The binder covers a mixed surface on the nucleotidyl transferase AbiEii toxin of a type IV toxin-antitoxin system from Oceanospirillaceae. Acidic loops and strands form one part of the site, and a helical stretch bearing arginine, histidine and tryptophan forms another. All structures and outcomes described here are predictions from a structural model and have not been verified by experiment.

Target sequence: MADQSVIHKAITARDLAGLIASHLAAKGIEVTLVGGTCVSIYSDNFYQSDDLDFVDRSYTPGKKLKDAMSEIGFTPVGRYFEHPDSPFVVEFPSGPLSVGDDPVRNWSTLSTPLGTFTLITPEDCIKDRLAAYFHWNDRQALEQAVWVAHDQVGEYRPDEIEKWAEREGEVDKFKEFIARLKR

Starting binder, a 63-residue minibinder: MTREEYQERFADRMVREQFRRFRRLRRRRGLPPLSPEAERAVREVLERRAEEALDEFLERRGR

Predicted complex (target, then binder):
């Protein structure tokens, strides 16, 4: 049974992600962190805490996932898992792991004192945020893409993101992203 | 990609992300969690908005 004193109200999203992902991996449940916490990890830029989103790459039956999460003190509440001492809730959005029309084929790995986890790459994080801007005009996501792109220079391929934006039919919105990035 | 495939990939994500932002805003303001009934009502509104956004997106792609 996991030591609940490790989960406390000051735990970082990064450390909690490592604890959860390593615990689930020991159970044969392979997850990848996506969503807003990846933005805070890659931008380190006044971004406050965000809840954790894990895509389950192993397509685990819900009972097995629920049992594994309960072993570390998380209980289901609607669509989320909660822990009384965690400042974050945890979700497992349904797959597949993709950005727009493209499947995610690679991921990054980060280690923390509490464990190791995988997350989408900086390039896929930028694309994921841009997809939200493209598809439902999410301007907060546009700002997040700019934050990540600013802080992750050299860790993504701008020409490949542009080609992807062309395939998504959103060249004009991609130009807005570039304009904001150059400010 | 078909409209149904876009619905599965993008509209469901929009609903989840917008609902999460709404929940975070409430939490930061000290408001209690939504009841199951209120949660369902908010999700239904977001689902309608997601369908509208999907229609706009598909229209921009020259469909």
């Amino acid at each position: 049974m996991a030591d609940q004193s490790v989960i406390h109200k000051a735990i970082t999203a990064r450390d909690l992600a490592g604890l959860i992902a390593s615990h689930l991996a020991a159970k044969g449940i392979e997850v990848t962190l996506v969503g807003g916490t990846c933005v805070s990890i890659y931008s380190d830029n006044f971004y406050q805490s965000d809840d954790l989103d894990f895509v389950d790459r192993s397509y685990t039956p819900g009972k097995k996932l629920k049992d594994a999460m309960s072993e570390i003190g998380f209980t289901p509440v609607g669509r989320y898992f909660e822990h009384p001492d965690s400042p974050f809730v945890v979700e497992f959005p349904s797959g597949p792991l993709s950005v727009g029309d493209d499947p995610v084929r690679n991921w990054s790995t980060l280690s923390t004192p509490l464990g190791t986890f995988t997350l989408i790459t900086p390039e896929d994080c930028i694309k994921d945020r841009l997809a939200a801007y493209f598809h439902w005009n999410d301007r907060q996501a546009l700002e997040q893409a700019v934050w990540v792109a600013h802080d992750q220079v050299g860790e993504y391929r701008p020409d490949e993101i542009e080609k992807w934006a062309e395939r998504e039919g959103e060249v004009d919105k991609f130009k807005e992203f570039i304009a904001r990035l150059k400010r | 990609m078909t409209r149904e495939e876009y619905q599965e990939r993008f509209a469901d994500r929009m609903v989840r992300e917008q609902f999460r932002r709404f929940r975070r805003l409430r939490r930061r303001r000290g408001l209690p969690p939504l009841s199951p009934e209120a949660e369902r009502a908010v999700r239904e509104v977001l689902e309608r908005r997601a369908e509208e956004a999907l229609d706009e997106f598909l229209e921009r792609r020259g469909r």

The binder's first helix supplies most of the interface. Its Arg13, Arg16, Arg20, Arg21, Arg23 and Arg24 pair with target carboxylates, its Glu17 pairs with target Arg129, and its Phe10 and Met14 rest against target His135 and Trp136, respectively. The second helix also reaches these aromatic residues. Each design is compared with the template, meaning the best design so far, which is initially the starting binder.

The first design combines E17F and R23K, and its predicted affinity is greatly diminished versus the template. In the template, binder Glu17 forms a salt bridge with target Arg129, while binder Arg23 pairs with target Asp51 and lies against target Tyr80, to which it also hydrogen-bonds. Phenylalanine removes a charge, and lysine lacks arginine's flat guanidinium group. The model cannot place this variant reliably, and either change could be responsible.

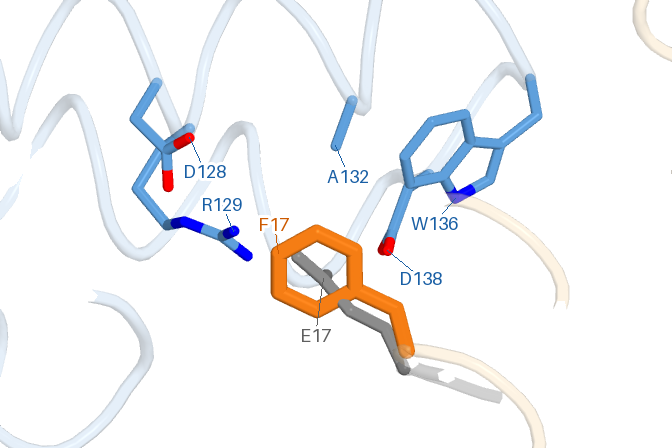
E17F overlaid on the template's pose near target Asp128, Arg129 and Asp138, with the old side chain gray, the new one orange and target residues blue. The close-ups each come from a single predicted structure, whose polar contacts are dashed; the text goes by what most predictions agree on, which may be fewer bonds.

The R13I variant's engagement with the target is predicted to fade sharply. Binder Arg13 pairs with target Asp128 and leans on target Trp136. Isoleucine is shorter, branched and uncharged, and no dependable binding pose emerges, which suggests that the position needs arginine's reach, its charge or both.

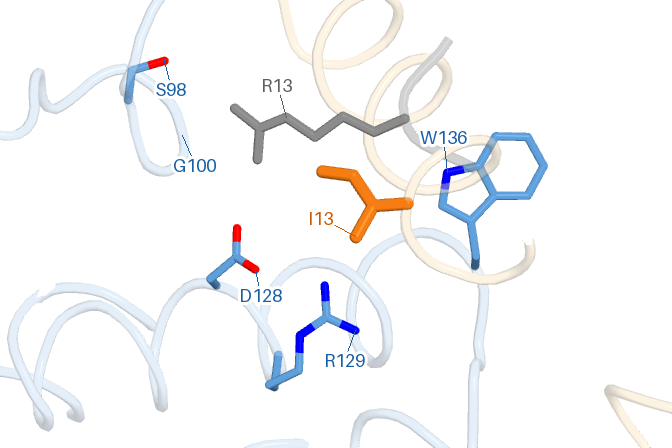
R13I beside target Asp128, Arg129 and Trp136.

With R16H and E17Q in place, the binder appears in the model to underperform the template by a wide margin. Binder Arg16 forms salt bridges with target Asp53 and Glu91 and rests on target Pro93. Histidine is shorter and mostly neutral, while glutamine keeps the size of binder Glu17 without its charge. The pose becomes uncertain, plausibly because these neighboring positions lose their ionic pairing together.

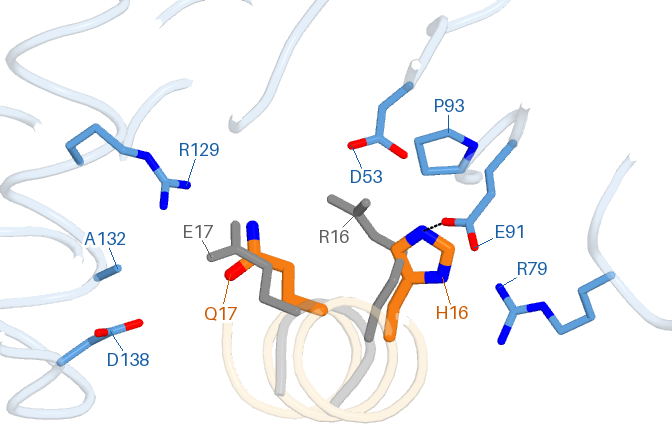
R16H and E17Q with target Asp53, Glu91, Pro93 and Arg129.

Given E17Y, the model expects binding that is much diminished. Tyrosine would relieve the repulsion between binder Glu17 and nearby target Asp138, but it also gives up the salt bridge to target Arg129. The variant has no well-defined placement; the lost charge or the added bulk probably outweighs any relief.

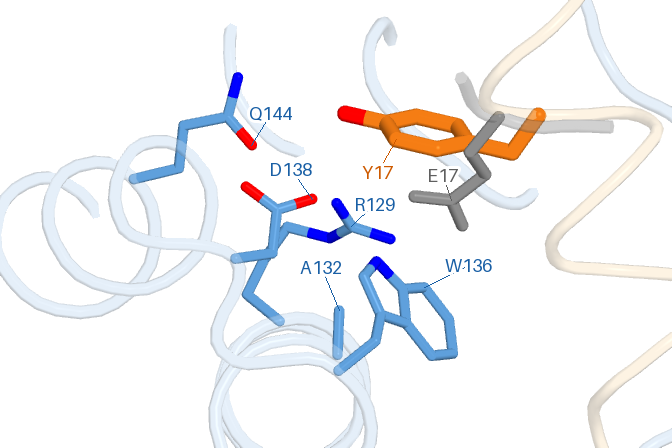
E17Y overlaid on the template's pose near target Arg129, Trp136 and Asp138.

In comparison to the template, the binder carrying M14R and E17D shows a large predicted loss of affinity. Binder Met14 offers a nonpolar surface to target Trp136, and arginine puts a charge there. Aspartate retains the charge facing target Arg129 on a shorter side chain. The model settles on no trustworthy pose, and this design alone cannot separate the two effects.

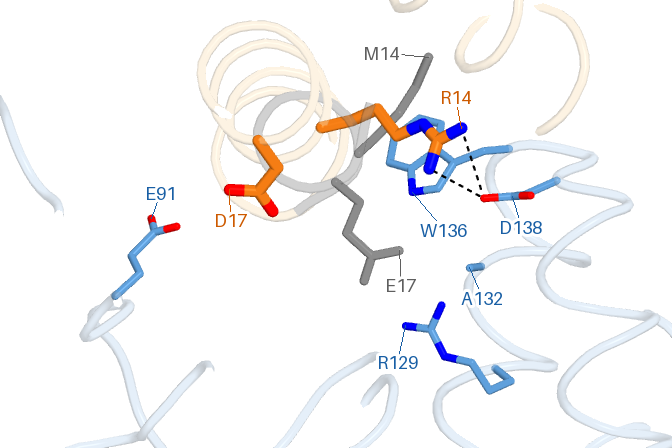
M14R and E17D with target Arg129, Trp136 and Asp138.

For R13W with R23V, predicted affinity falls far below that of the template. Neither replacement can sustain the salt bridges from binder Arg13 to target Asp128 and from binder Arg23 to target Asp51, and the valine side chain cannot hydrogen-bond to target Tyr80. The bound arrangement is unresolved, perhaps because hydrophobic groups are poor partners for these carboxylates.

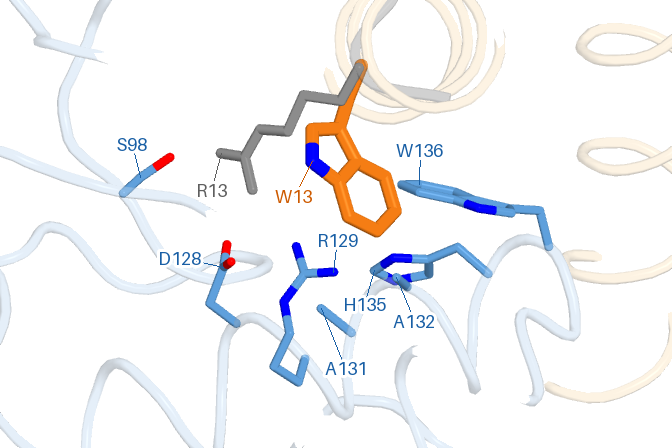
R13W overlaid on the template's pose near target Asp128, His135 and Trp136.

The variant with R9S and E17P is expected to engage the target far more weakly. Binder Arg9 hydrogen-bonds to the backbone of target Gly100, which serine may be too short to reach. Proline removes the partner of target Arg129 and, lacking an amide hydrogen, may also distort the first helix. These remain inferences, since the model offers no firm placement.

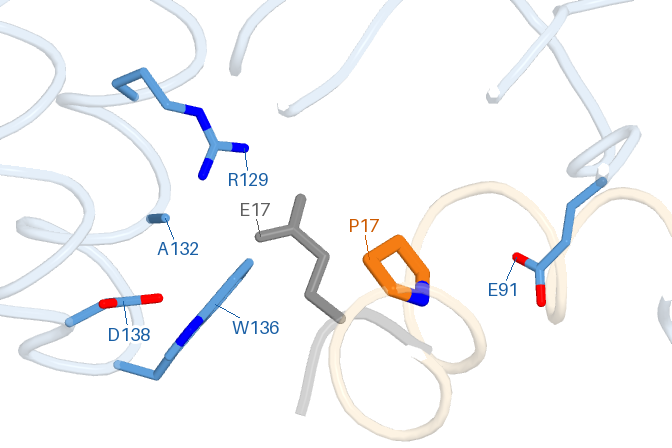
E17P overlaid on the template's pose near target Arg129, Trp136 and Asp138.

With M14V and L25A in place, the binder is predicted to underperform the template. Valine is shorter than binder Met14 and less suited to a helix, so it may cover target Trp136 poorly. Binder Leu25 has no lasting contact with the target, although trimming it could affect the binder's own fold. The pose is in doubt, and neither change can be singled out.

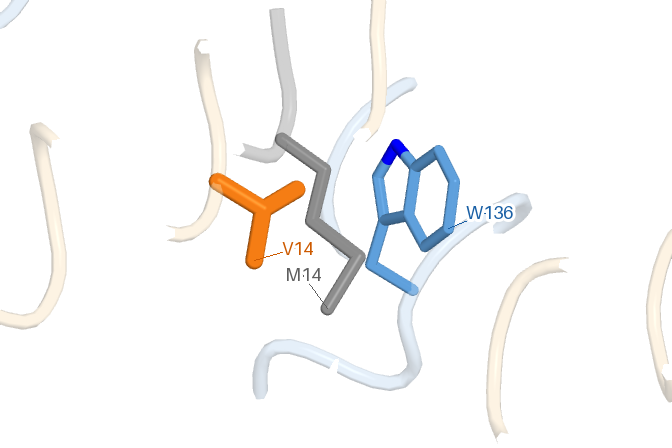
M14V beside target Trp136.

Given Y6H, the model expects greatly diminished binding. Binder Tyr6 only grazes target Asp101, yet with the smaller, more polar histidine the binder has no reliable position on the target. The contacts do not explain so large an effect.

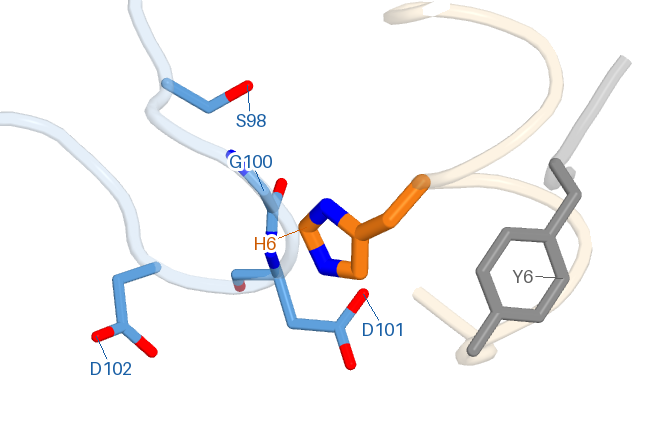
Y6H overlaid on the template's pose near target Ser98, Gly100 and Asp101.

Compared with the template, the binder carrying E17D alone shows a predicted loss of affinity. Aspartate has the same charge as glutamate and is just one methylene shorter, but the pose still becomes uncertain. Charge alone therefore seems insufficient at binder position 17, where the carboxylate probably needs glutamate's length to meet target Arg129.

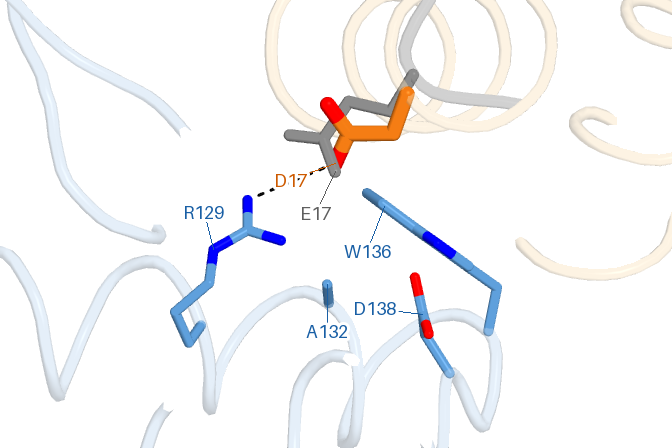
E17D with target Arg129, Ala132, Trp136 and Asp138.

For R16V, computed affinity is diminished versus the template. Valine might still offer a nonpolar surface to target Pro93, but it cannot replace the salt bridges from binder Arg16 to target Asp53 and Glu91. The model fails to dock the variant convincingly, consistent with a need for a long, positively charged side chain here.

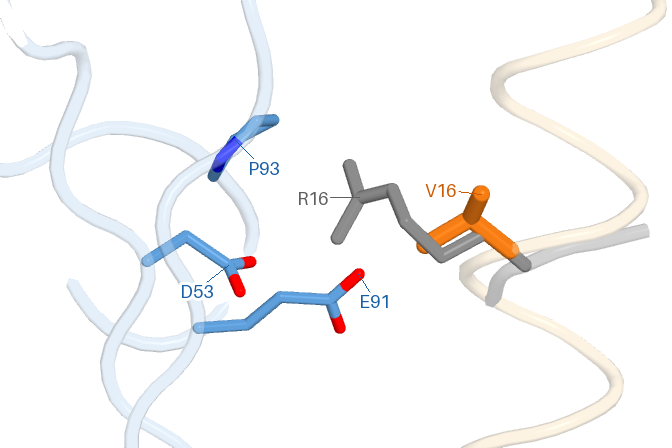
R16V with target Asp53, Glu91 and Pro93.

For the variant with F10L and M14Y, engagement with the target is predicted to intensify. Whereas binder Phe10 lies against target Gly100 and His135, Leu10 fits against target Ala131, His135 and Trp136. Binder Tyr14 keeps methionine's contact with target Trp136, extends to target Ala132 and Asp138, and hydrogen-bonds to that aspartate. A ring tipped with a hydroxyl plausibly suits this boundary between nonpolar and acidic surface.

The pose also shifts. Binder Arg3 gains a salt bridge to target Glu168, binder Gln7 hydrogen-bonds to target His135, and binder Arg9 exchanges its bond to target Gly100 for contact with target Gly95. Binder Glu17 no longer sits close to the like charge of target Asp138. Neither change can be credited alone, and both carry forward in the new template.

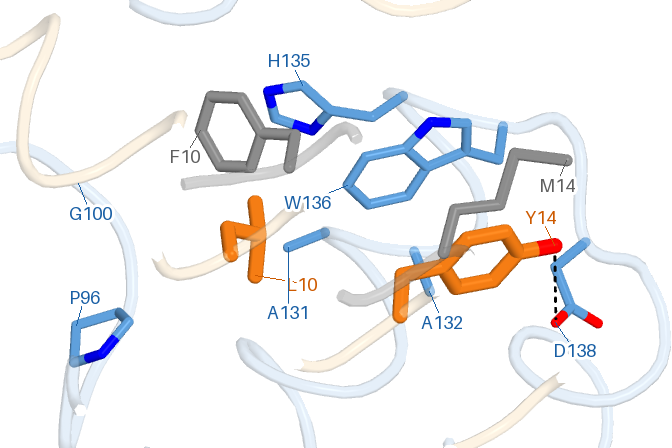
F10L and M14Y with target Ala131, Ala132, His135, Trp136 and Asp138.

With Y14K and R16Q in place, the modelled binder falls far short of the new template. Lysine could in principle pair with target Asp138, but it lacks the ring that binder Tyr14 lays against target Ala132 and Trp136. Glutamine would remove the repulsion between binder Arg16 and target Arg79 at the cost of the salt bridge to target Glu91. No credible pose results, suggesting that the losses dominate.

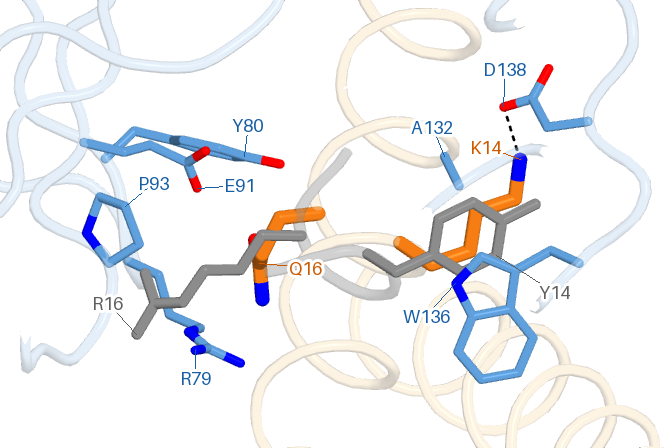
Y14K and R16Q with target Arg79, Glu91, Trp136 and Asp138.

Given A50S, the model expects much weaker binding. Binder Ala50, in the second helix, hydrogen-bonds through its backbone to target Trp136. Serine could keep that bond, so this contact does not explain why the placement becomes unreliable. A hydroxyl may be unwelcome so near the tryptophan.

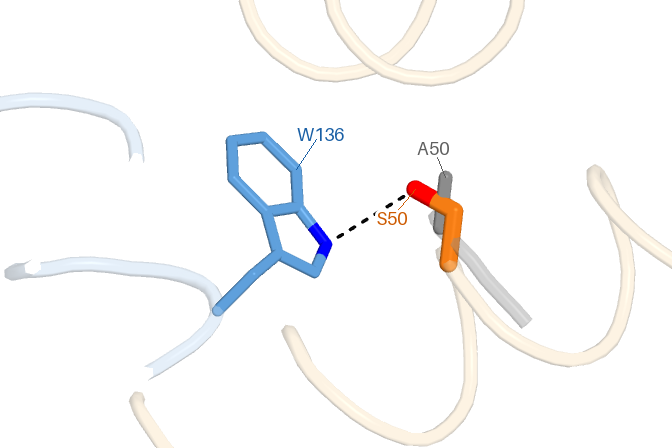
A50S beside target Trp136.

In comparison to the template, the binder carrying A53G shows a predicted gain in affinity. Binder Ala53 presses on target Trp136, whereas glycine only brushes target His135 and Trp136. Elsewhere, binder Tyr6 gains contact with target Ser98. Although glycine usually destabilizes a helix, removing the methyl group may let the binder settle more closely around the tryptophan. This design becomes the template.

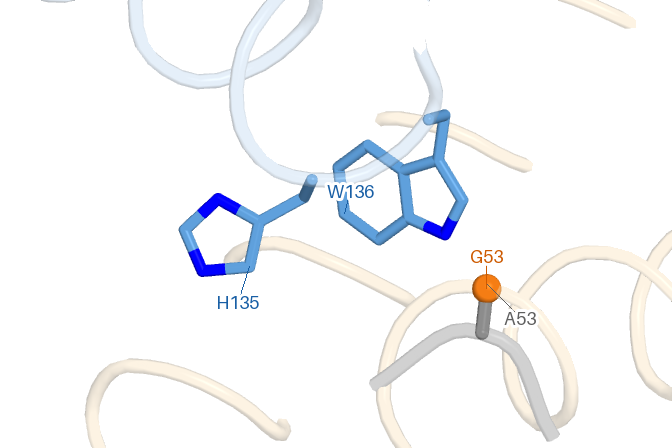
A53G with target His135 and Trp136.

For L54Y, predicted affinity is greatly diminished versus the template. Binder Leu54 makes only glancing contact with target His135 and Trp136, while tyrosine rests against His135. Binder Arg23 and Arg27 gain salt bridges to target Asp51 and Asp50, respectively, and binder Arg24 hydrogen-bonds to target Tyr47, although binder Arg20 loses its packing against target Glu91. These mostly added contacts do not explain the decline; the larger ring may fit poorly.

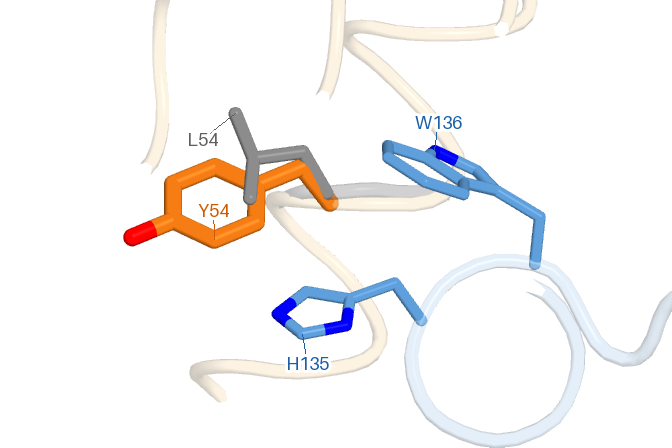
L54Y with target His135 and Trp136.

When A50S and L54Y are combined, modelled engagement with the target fades sharply. Binder Ser50 keeps alanine's backbone hydrogen bond to target Trp136 and adds another, and binder Tyr54 again lies against target His135. However, the first helix loses contacts from binder Tyr6, Gln7 and Ala11 to target Val99, His135 and Trp136, respectively. Extra bulk on the second helix may loosen the seating of the first.

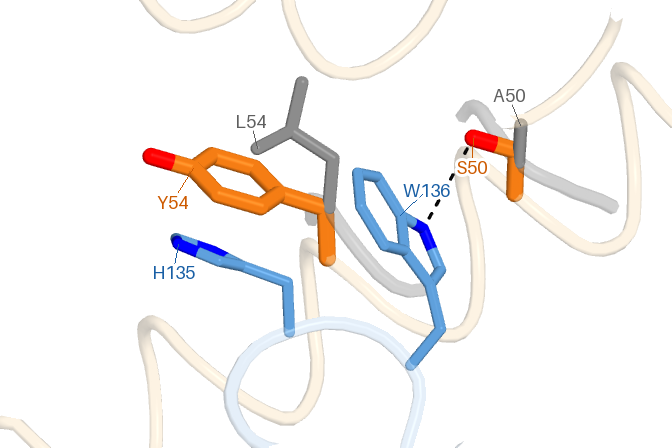
A50S and L54Y with target His135 and Trp136.

With Q7H and R13F in place, the binder is predicted to underperform the template substantially. Binder Gln7 hydrogen-bonds to target His135, which the new histidine scarcely reaches. Binder Phe13 preserves arginine's packing against target Val34 and Pro93 and avoids repulsion from target Arg129, but forfeits the salt bridge to target Asp128 and the bond to the backbone of target Pro96. Binder Arg16 and Arg20 also stop packing against target Glu91, and binder Arg24 loses its pairing with target Asp51. The missing polar contacts probably matter, though the share of each change is unknown.

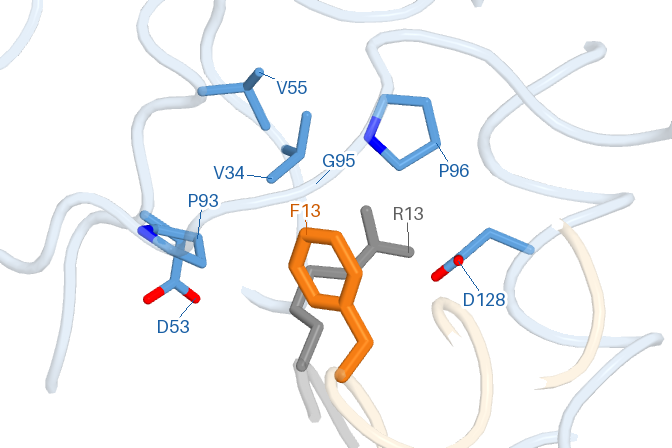
R13F with target Val34, Pro93, Pro96 and Asp128.

The best design overall carries F10L, M14Y and A53G. It is predicted to bind far better than the starting binder, and its interface is modelled with confidence.

Final binder sequence: MTREEYQERLADRYVREQFRRFRRLRRRRGLPPLSPEAERAVREVLERRAEEGLDEFLERRGR

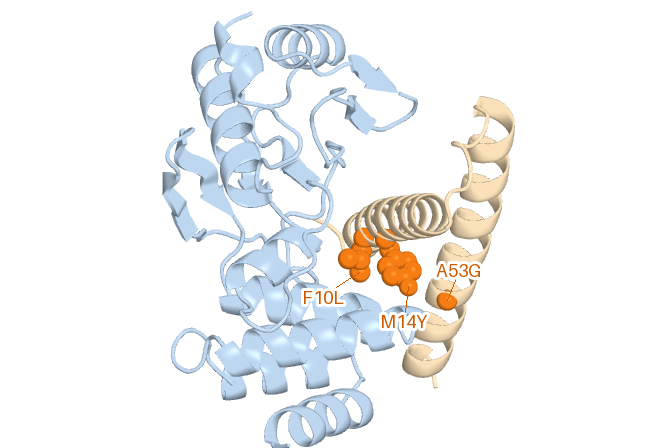
The whole final complex, with the target pale blue, the binder pale orange and the changes F10L, M14Y and A53G as orange spheres.

The predictions favor a first helix that matches the target's charges with long side chains. Binder Arg13 meets target Asp128, binder Arg16, Arg20 and Arg24 cover the acidic patch of target Asp50, Asp51, Asp53 and Glu91, and binder Glu17 reaches target Arg129. Around target His135 and Trp136, they favor binder Leu10 and Tyr14 as a pair, with Gln7 supplying a hydrogen bond and Tyr6 lying along the target loop from Pro96 to Gly100.

On the binder's second helix, the model prefers to leave room for the target's aromatic residues, with alanine at 50, glycine at 53 and leucine rather than tyrosine at 54. It disfavors uncharged replacements for binder Arg13 or Arg16, shortening or neutralizing Glu17, histidine at position 6, and added bulk or hydroxyl groups at positions 50 and 54, even where these create new contacts.